# Binding the tryptophan patch of a nucleotidyltransferase domain

A tryptophan on a target helix, flanked by a leucine and a methionine, marks this site on a polymerase beta nucleotidyltransferase domain-containing protein from Gammaproteobacteria. Every structure and binding outcome here came from computation, with nothing measured in the laboratory.

Target sequence: MDIEEAATIVAKWAEQKKEISKVQFFGSRVKGTHTSESDLDVAIELVSNLDESGGLSIWMRSSDLWTEELNALLPCDVQAEWDDGENTDIINSGLLEARMLVYEKI

Starting minibinder, 87 residues: MRELKDFARFIIRHLRRSRRILQLQAYAVGGRRAIRRYRASGGNDEEAIRQVEEIIETLEEFYRMGGRPSDEQREDAIRLLERFVAN

In silico complex, binder last:
């Protein structure tokens, strides 16, 4: 499966989630340095102004199910990552290096 | 107290699921906020607070390692978390 096909599938998935504001791919599959066994790194931004936890509460509640759903939809292993923005420097660095916008809620 | 235990249970699940964790600083911040909410609601179990603070320090250590603790470090962290949850 190429990355554009994965992006189409993930965008349709994300559209169904009220809690998700943006999804981006990053990491080796975007850089083209991956193998067939590489994970697909998926950065998920949440609608964070809905609770006092800054999105952590949503992530704690949903991330296992969301990871399961994404892994069922795609032939590669998905690493779904909560992109808090402020406190996720490792994700921020990966996105600065290479990113693909997959979904953004209007 | 329920929020502190839910946090610990979530961290156990994530440590078991993933070799690398990229949100460790965000989890540490969230853990500190949960302690503040516990105190603000009248929570006074200082040993529970100390245990969650120890969990947070462990997460920050893993963050400094790029989110890639060794298998032994992961298992030690899980045992620490399980002790807290069980109390």
């Amino acid at each position: 499966m190429d990355i554009e096909e994965a992006a189409t599938i993930v965008a349709k998935w994300a559209e169904q989630k009220k809690e998700i504001s943006k999804v981006q791919f990053f990491g080796s599959r975007v850089k083209g340095t991956h193998t067939s066994e590489s994970d697909l790194d998926v950065a998920i931004e949440l609608v964070s102004n809905l609770d006092e936890s800054g999105g952590l509460s949503i992530w704690m509640r949903s991330s296992d199910l969301w990871t399961e759903e994404l892994n069922a939809l795609l032939p590669c292993d998905v690493q779904a990552e909560w992109d808090d923005g402020e406190n996720t420097d490792i994700i921020n660095s990966g996105l600065l290096e290479a990113r693909m916008l997959v979904y953004e809620k209007i | 107290m329920r929020e502190l235990k839910d946090f610990a249970r979530f961290i156990i699940r994530h440590l078991r699921r993933s070799r690398r964790i990229l949100q460790l600083q965000a989890y540490a911040v969230g853990g500190r906020r949960a302690i503040r909410r516990y105190r603000a609601s009248g929570g006074n179990d200082e040993e529970a607070i100390r245990q969650v603070e120890e969990i947070i320090e462990t997460l920050e250590e893993f963050y400094r390692m790029g989110g890639r603790p060794s298998d032994e470090q992961r298992e030690d962290a899980i045992r620490l978390l399980e002790r807290f949850v069980a109390n």

That tryptophan, W59, formed a hydrophobic patch with the target's L56, M60 and W82, which the binder covered with F7, F10 and Y27. At one edge, binder R13 and R17 paired with target D64. At the other, the binder's first loop and second helix lay along target E81, N87, I90 and I91. Each mutant was built on and compared with the reference, the best design up to that point.

## L22->I

Binder L22, in the first loop, rested against target E81, I90 and I91. Isoleucine was predicted to weaken binding. It kept those partners, but nearby binder Q23 and A26 lost some packing, so branching closer to the backbone may have disturbed the loop's fit.

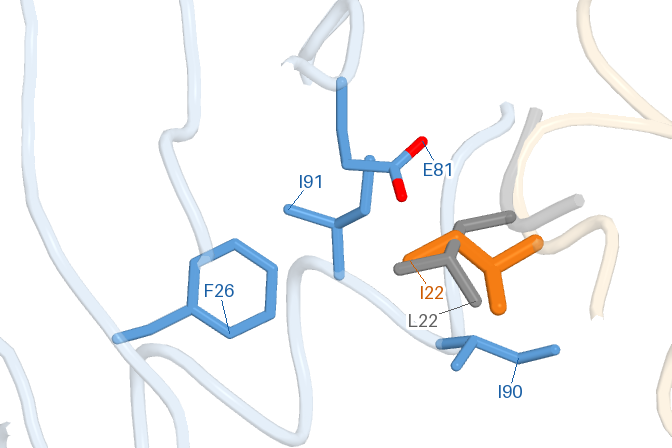
L22->I beside target F26, E81, I90 and I91, with the old side chain gray, the new one orange and target residues blue. Here and below, any dashes link polar atoms that lie close in one sampled model; some don't hold up in repeat predictions, and the text doesn't count them.

## D6->E

D6, on the binder's first helix, only grazed target M60. Lengthening it to glutamate left computed binding about level. The contact stayed marginal, and although binder Q23 slipped off target I91, that seemed to cost little.

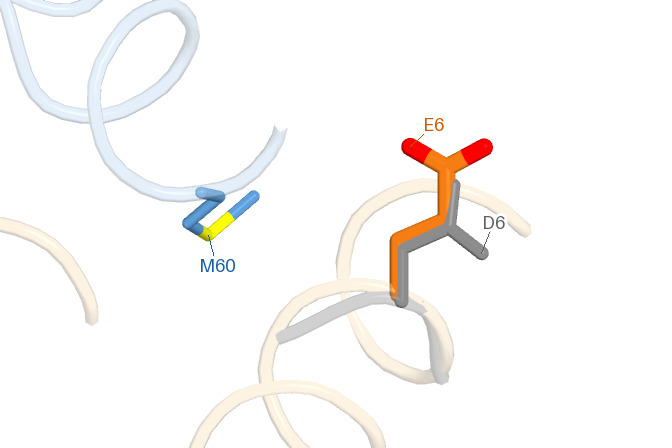
D6->E beside target M60.

## Y63->E

Binder Y63, on the third helix, hydrogen-bonded to target D89. Glutamate was predicted to strengthen binding, and this mutant became the reference. E63 gave up the hydrogen bond and packed against target I90. That packing may have helped, but an acid next to D89 is hardly an obvious gain, and the contacts explain the result only partly.

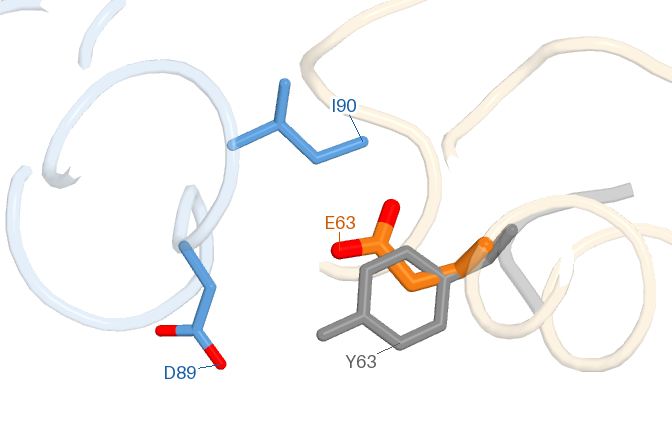
Y63->E with target D89 and I90.

## F10->Q + G30->V

Binder F10 lay on target W59 and M60, while G30, on the second helix, just brushed target L56. Together the substitutions were predicted to impair binding severely, and no reliable pose emerged. Glutamine removed an aromatic cover from the hydrophobic patch, and valine added bulk where there had been no side chain. Either could have been responsible.

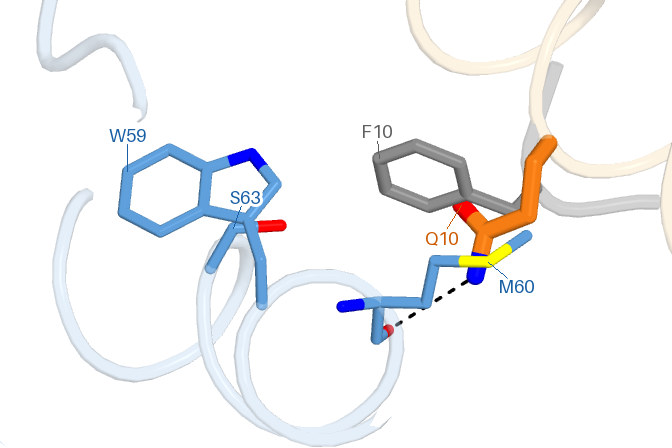
F10->Q, one of the paired substitutions, with target W59, M60 and S63.

## R17->Y + G30->I

Binder R17 formed a salt bridge with target D64, and G30 sat at the edge of target L56. Computed binding fell steeply, and the binder could not be placed with confidence. Tyrosine cannot replace arginine's charge, and isoleucine may have crowded the interface, but their effects could not be separated.

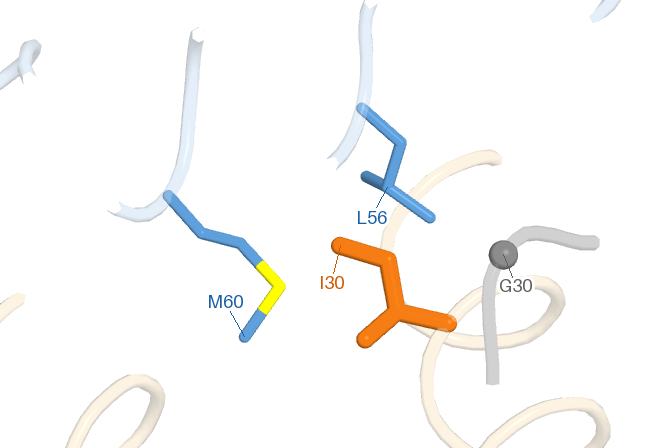
G30->I, one of the paired substitutions, with target L56 and M60.

## D6->E with E63 present

Binder D6, still only skimming target M60, was changed to glutamate on the newer reference. The substitution was again predicted to be harmless, with no gain. E6 made the same faint contact, as befits a peripheral position.

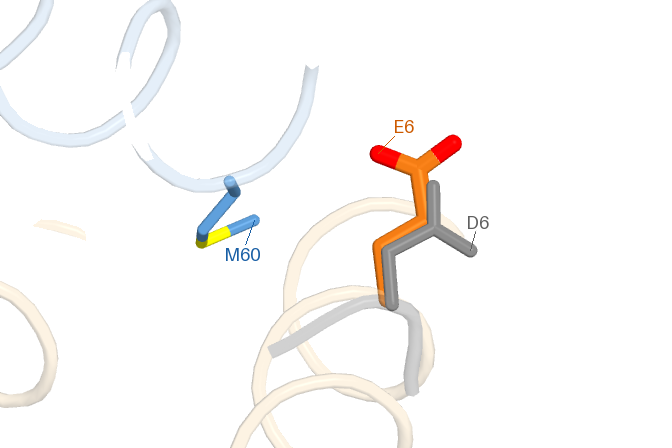
D6->E near target M60.

## R74->I

R74, on the binder's fourth helix, had no persistent contact with the target. Isoleucine was predicted to destabilize the complex. It made no steady contact either, so the interface offers no explanation; an effect on the binder's own fold is possible.

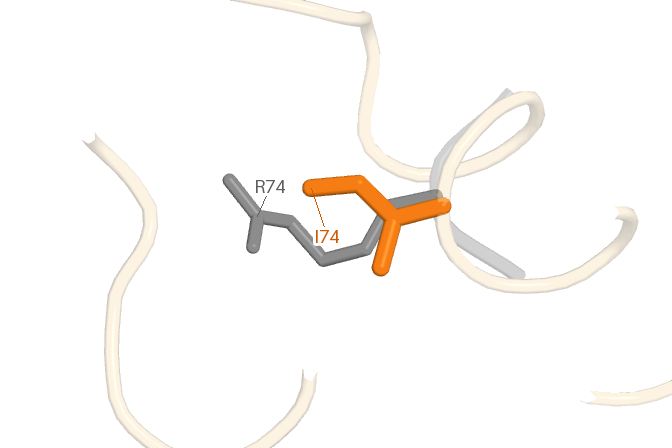
R74->I, with no target residue close enough to draw.

## F10->W

Binder F10, packed against target W59 and M60, was enlarged to tryptophan. Computed binding went down. W10 kept both partners and binder Q23 gained a bond to the target's W82 backbone, but binder Y27 lost its hydrogen bond and packing with W59. The larger ring probably disturbed the way the two binder aromatics shared that tryptophan.

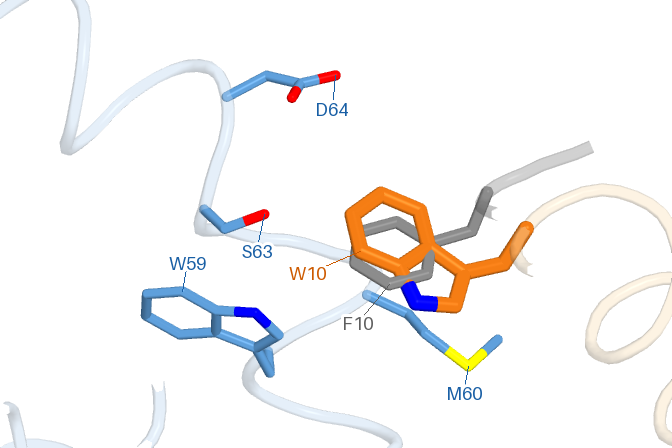
F10->W with target W59, M60, S63 and D64.

## R33->F

Binder R33, on the second helix, lightly touched target E52, S53 and G54. Phenylalanine was predicted to be very harmful, even though it packed on S53. This polar stretch may prefer a flexible, positive neighbor, but such light contacts do not account for so large a loss.

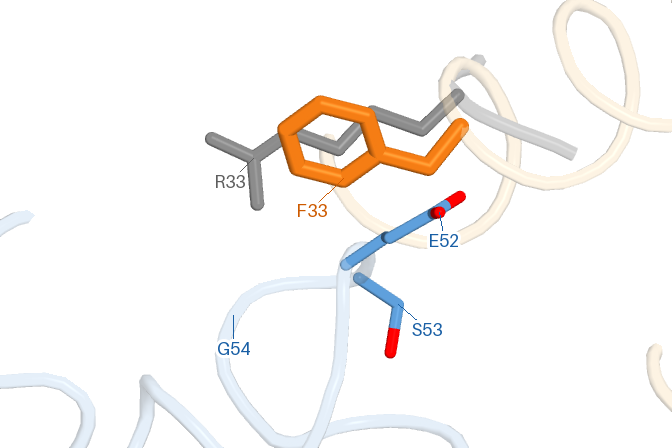
R33->F with target E52, S53 and G54.

## Q25->R

Binder Q25, at the start of the second helix, leaned on target N87. Arginine was predicted to improve binding and was carried forward. It kept that packing, hydrogen-bonded to target N87 and the E86 backbone, and formed a salt bridge with target D89. Binder Q23 also bonded to the target's W82 backbone. A long, positive side chain probably suited this acidic loop, especially with binder E63 close to D89.

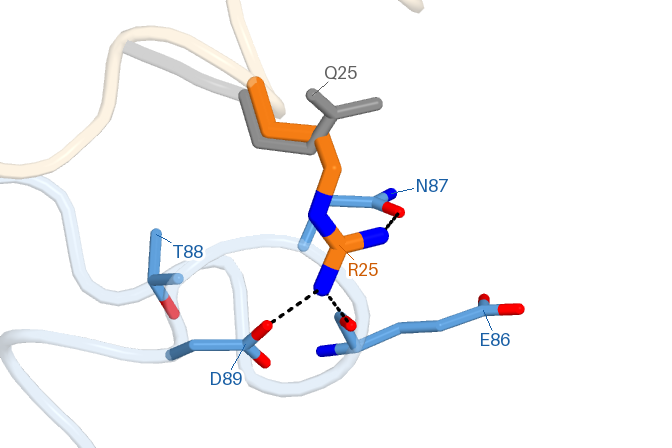
Q25->R with target E86, N87, T88 and D89.

## F7->H

Binder F7 packed on target L56 and M60. Histidine made little difference to predicted binding, and the reference kept F7. H7 held M60 but not L56. Meanwhile, binder R20 gained a backbone hydrogen bond to target Q79, and binder E63 no longer sat close to target D89, changes that may have offset the lost packing.

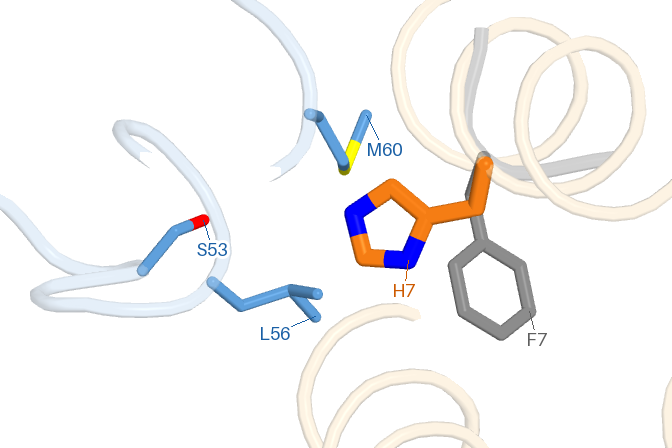
F7->H with target S53, L56 and M60.

## L24->A + S41->A

Binder L24 and S41, both on the second helix, had no lasting target contacts. The pair of alanines was predicted to stabilize the complex, and both entered the reference.

Neither touched the target steadily, yet contacts shifted elsewhere. Binder R20 formed a salt bridge with target D41 and packed on Q79, and binder R13 regained a hydrogen bond to the target's M60 backbone. The hydrogen bonds that had arrived with R25, including that of Q23, disappeared. Alanine favors helices, so the binder may have settled differently, though neither substitution can be credited alone.

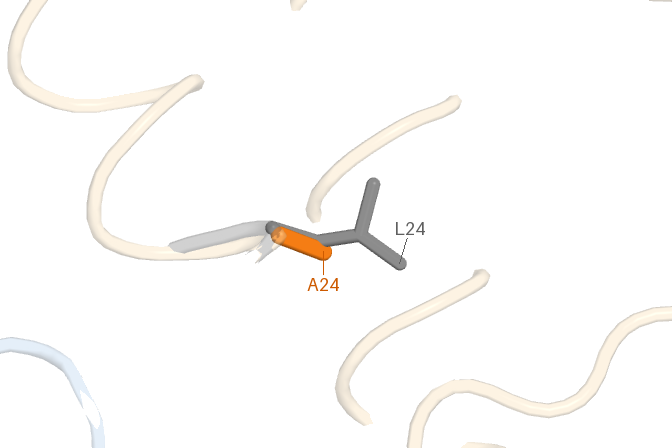
L24->A, one of the paired substitutions, with no target residue close enough to draw.

## I12->V + G30->A

Binder I12, on the first helix, made no steady target contact, and G30 grazed target L56. This mutant was predicted to weaken binding. V12 stayed out of the interface, while A30 packed on L56 and binder A26 lost contact with target D84. The added methyl may have nudged the second helix, although the valine could also have contributed.

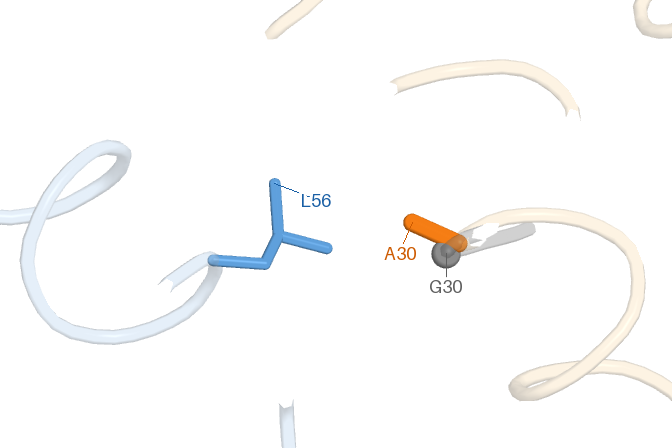
G30->A, one of the paired substitutions, beside target L56.

## L22->E + R37->H

Binder L22 now nestled among target F26, E81, I90 and I91, and binder R37 just reached target S53. Computed binding dropped. E22 lost F26 and brought a negative charge near E81, while H37 packed on target E52. Binder R20 traded its salt bridge with target E81 for one with D39, and binder V29 left target N87. An acid in a largely hydrophobic pocket is a plausible culprit, but H37 cannot be excluded.

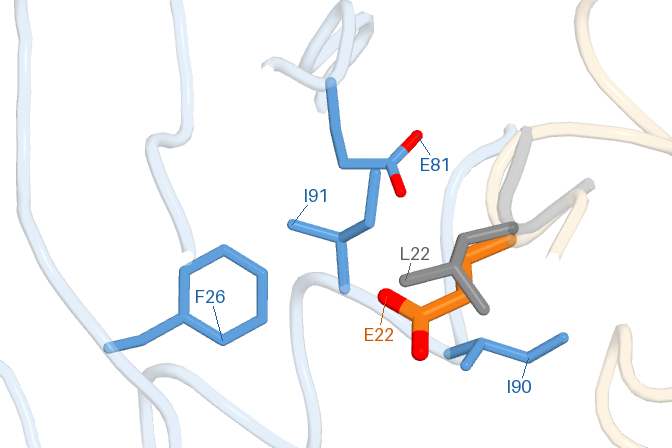
L22->E, one of the paired substitutions, with target F26, E81, I90 and I91.

## A26->L

Binder A26 sat against target W82, D84 and N87, with a backbone-to-backbone hydrogen bond to N87. Leucine was predicted to destabilize the complex greatly. It kept these contacts and added target T88, but binder F7 lost target L56, R13 lost its bond to the M60 backbone, and R20 switched from target E81 to D39. The extra bulk probably levered the binder out of position.

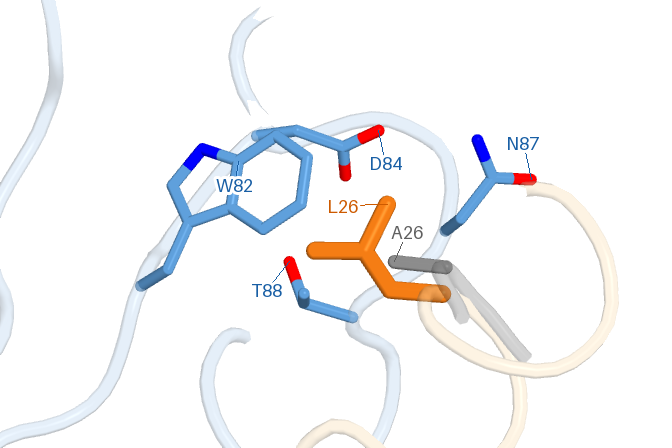
A26->L with target W82, D84, N87 and T88.

## G30->A

Binder G30, at the margin of target L56, was changed to alanine on its own. This was predicted to impair binding. A30 packed on L56 and binder R17 reached target T67, but binder F7 lost L56 and A26 again lost target D84. Even a methyl seemed to interfere with the close approach of this helix, consistent with the poorer predictions for every mutant that replaced this glycine.

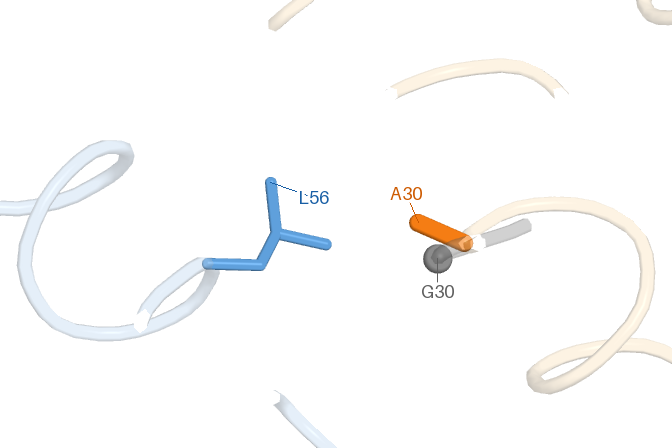
G30->A beside target L56.

## S18->L

Binder S18, in the first loop, made only glancing contact with target Q79. Leucine was predicted to be harmful. It brushed target Q79 and E81 without packing firmly, so it probably left a hydrophobic group exposed at a polar edge.

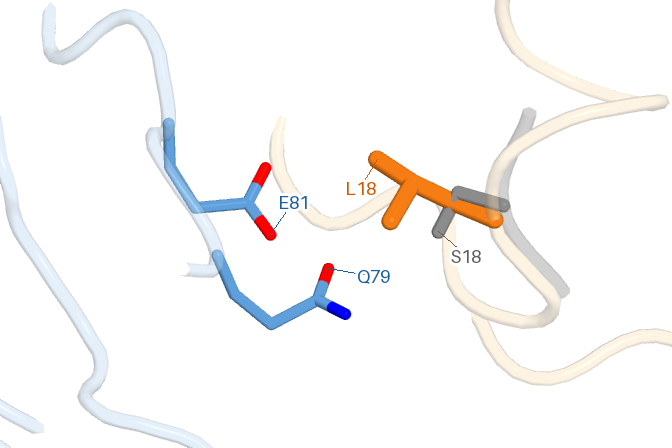
S18->L with target Q79 and E81.

## R13->Y + Q23->L

Binder R13 paired with target D64 and bonded to the M60 backbone, while binder Q23 hydrogen-bonded to target E81. Computed binding went down sharply. Y13 packed on and hydrogen-bonded to D64, and L23 packed on target W59, W82 and I91. However, the salt bridges from binder R13 and R17 to D64, and from R20 to target D41, were gone. The new packing apparently could not repay those losses, though the blame cannot be divided between the substitutions.

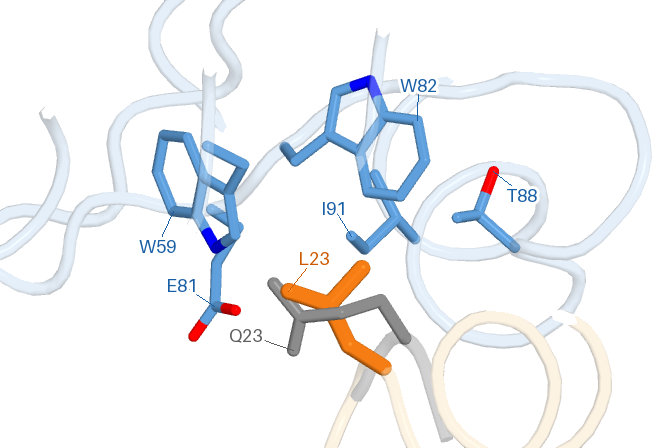
Q23->L, one of the paired substitutions, with target W59, E81, W82, T88 and I91.

## Q23->E

Binder Q23, hydrogen-bonded to target E81, was replaced by its acidic counterpart. Predicted binding was essentially unchanged, and the reference kept glutamine. E23 packed on target E81 and W82 and bonded to the W82 backbone, which may have balanced the repulsion from E81.

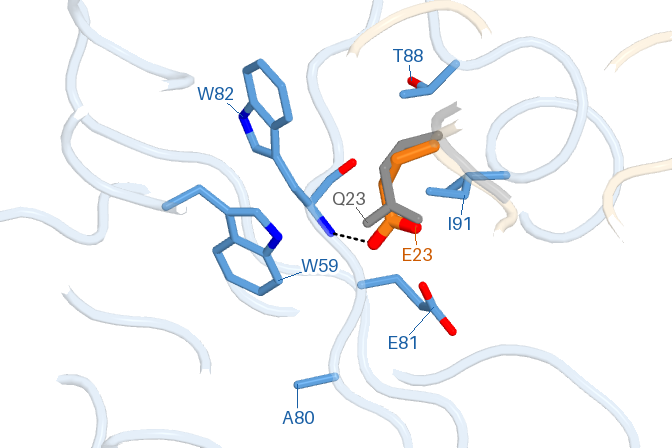
Q23->E with target W59, E81, W82, T88 and I91.

## The final design

The best design carried L24->A + Q25->R + S41->A + Y63->E. It was predicted to bind far more strongly than the starting minibinder, with a confidently modelled interface.

Final sequence: MRELKDFARFIIRHLRRSRRILQARAYAVGGRRAIRRYRAAGGNDEEAIRQVEEIIETLEEFERMGGRPSDEQREDAIRLLERFVAN

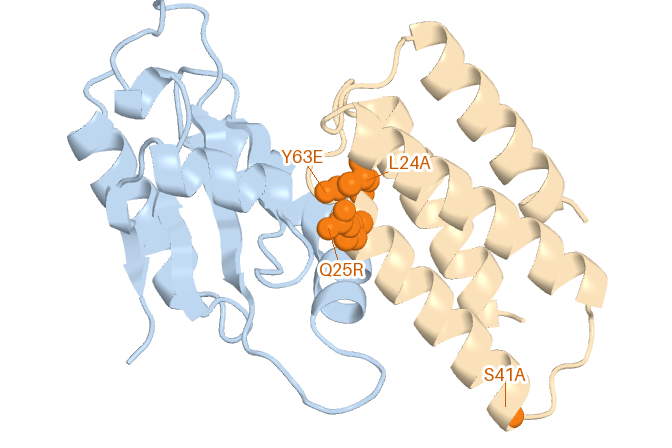
The final complex, with the target pale blue, the binder pale orange and side chains that differ from the start as orange spheres.

## What this target wants

The predictions favor a snug aromatic cover over target L56, W59, M60 and W82. Binder F10 and Y27 supplied it, with phenylalanine preferred to tryptophan at position 10, while position 7 tolerated histidine. The pocket formed by target F26, E81, I90 and I91 suited leucine at binder position 22 better than isoleucine.

Around this core, they favor arginines facing the target's acids: binder R13 and R17 at D64, R20 at D41 and E81, and R25 at D89. Binder position 23 accepted glutamine or glutamate, and position 63 did better with glutamate than tyrosine. Away from the interface, alanines at binder positions 24 and 41 were favored as a pair.

The main thing to avoid is bulk where the second helix approaches the target, so the predictions favor keeping binder A26 and G30. They also disfavor hydrophobic replacements for binder S18, R33 and R74. New local packing was repeatedly accompanied by lower computed binding, so each substitution is best judged across the whole interface.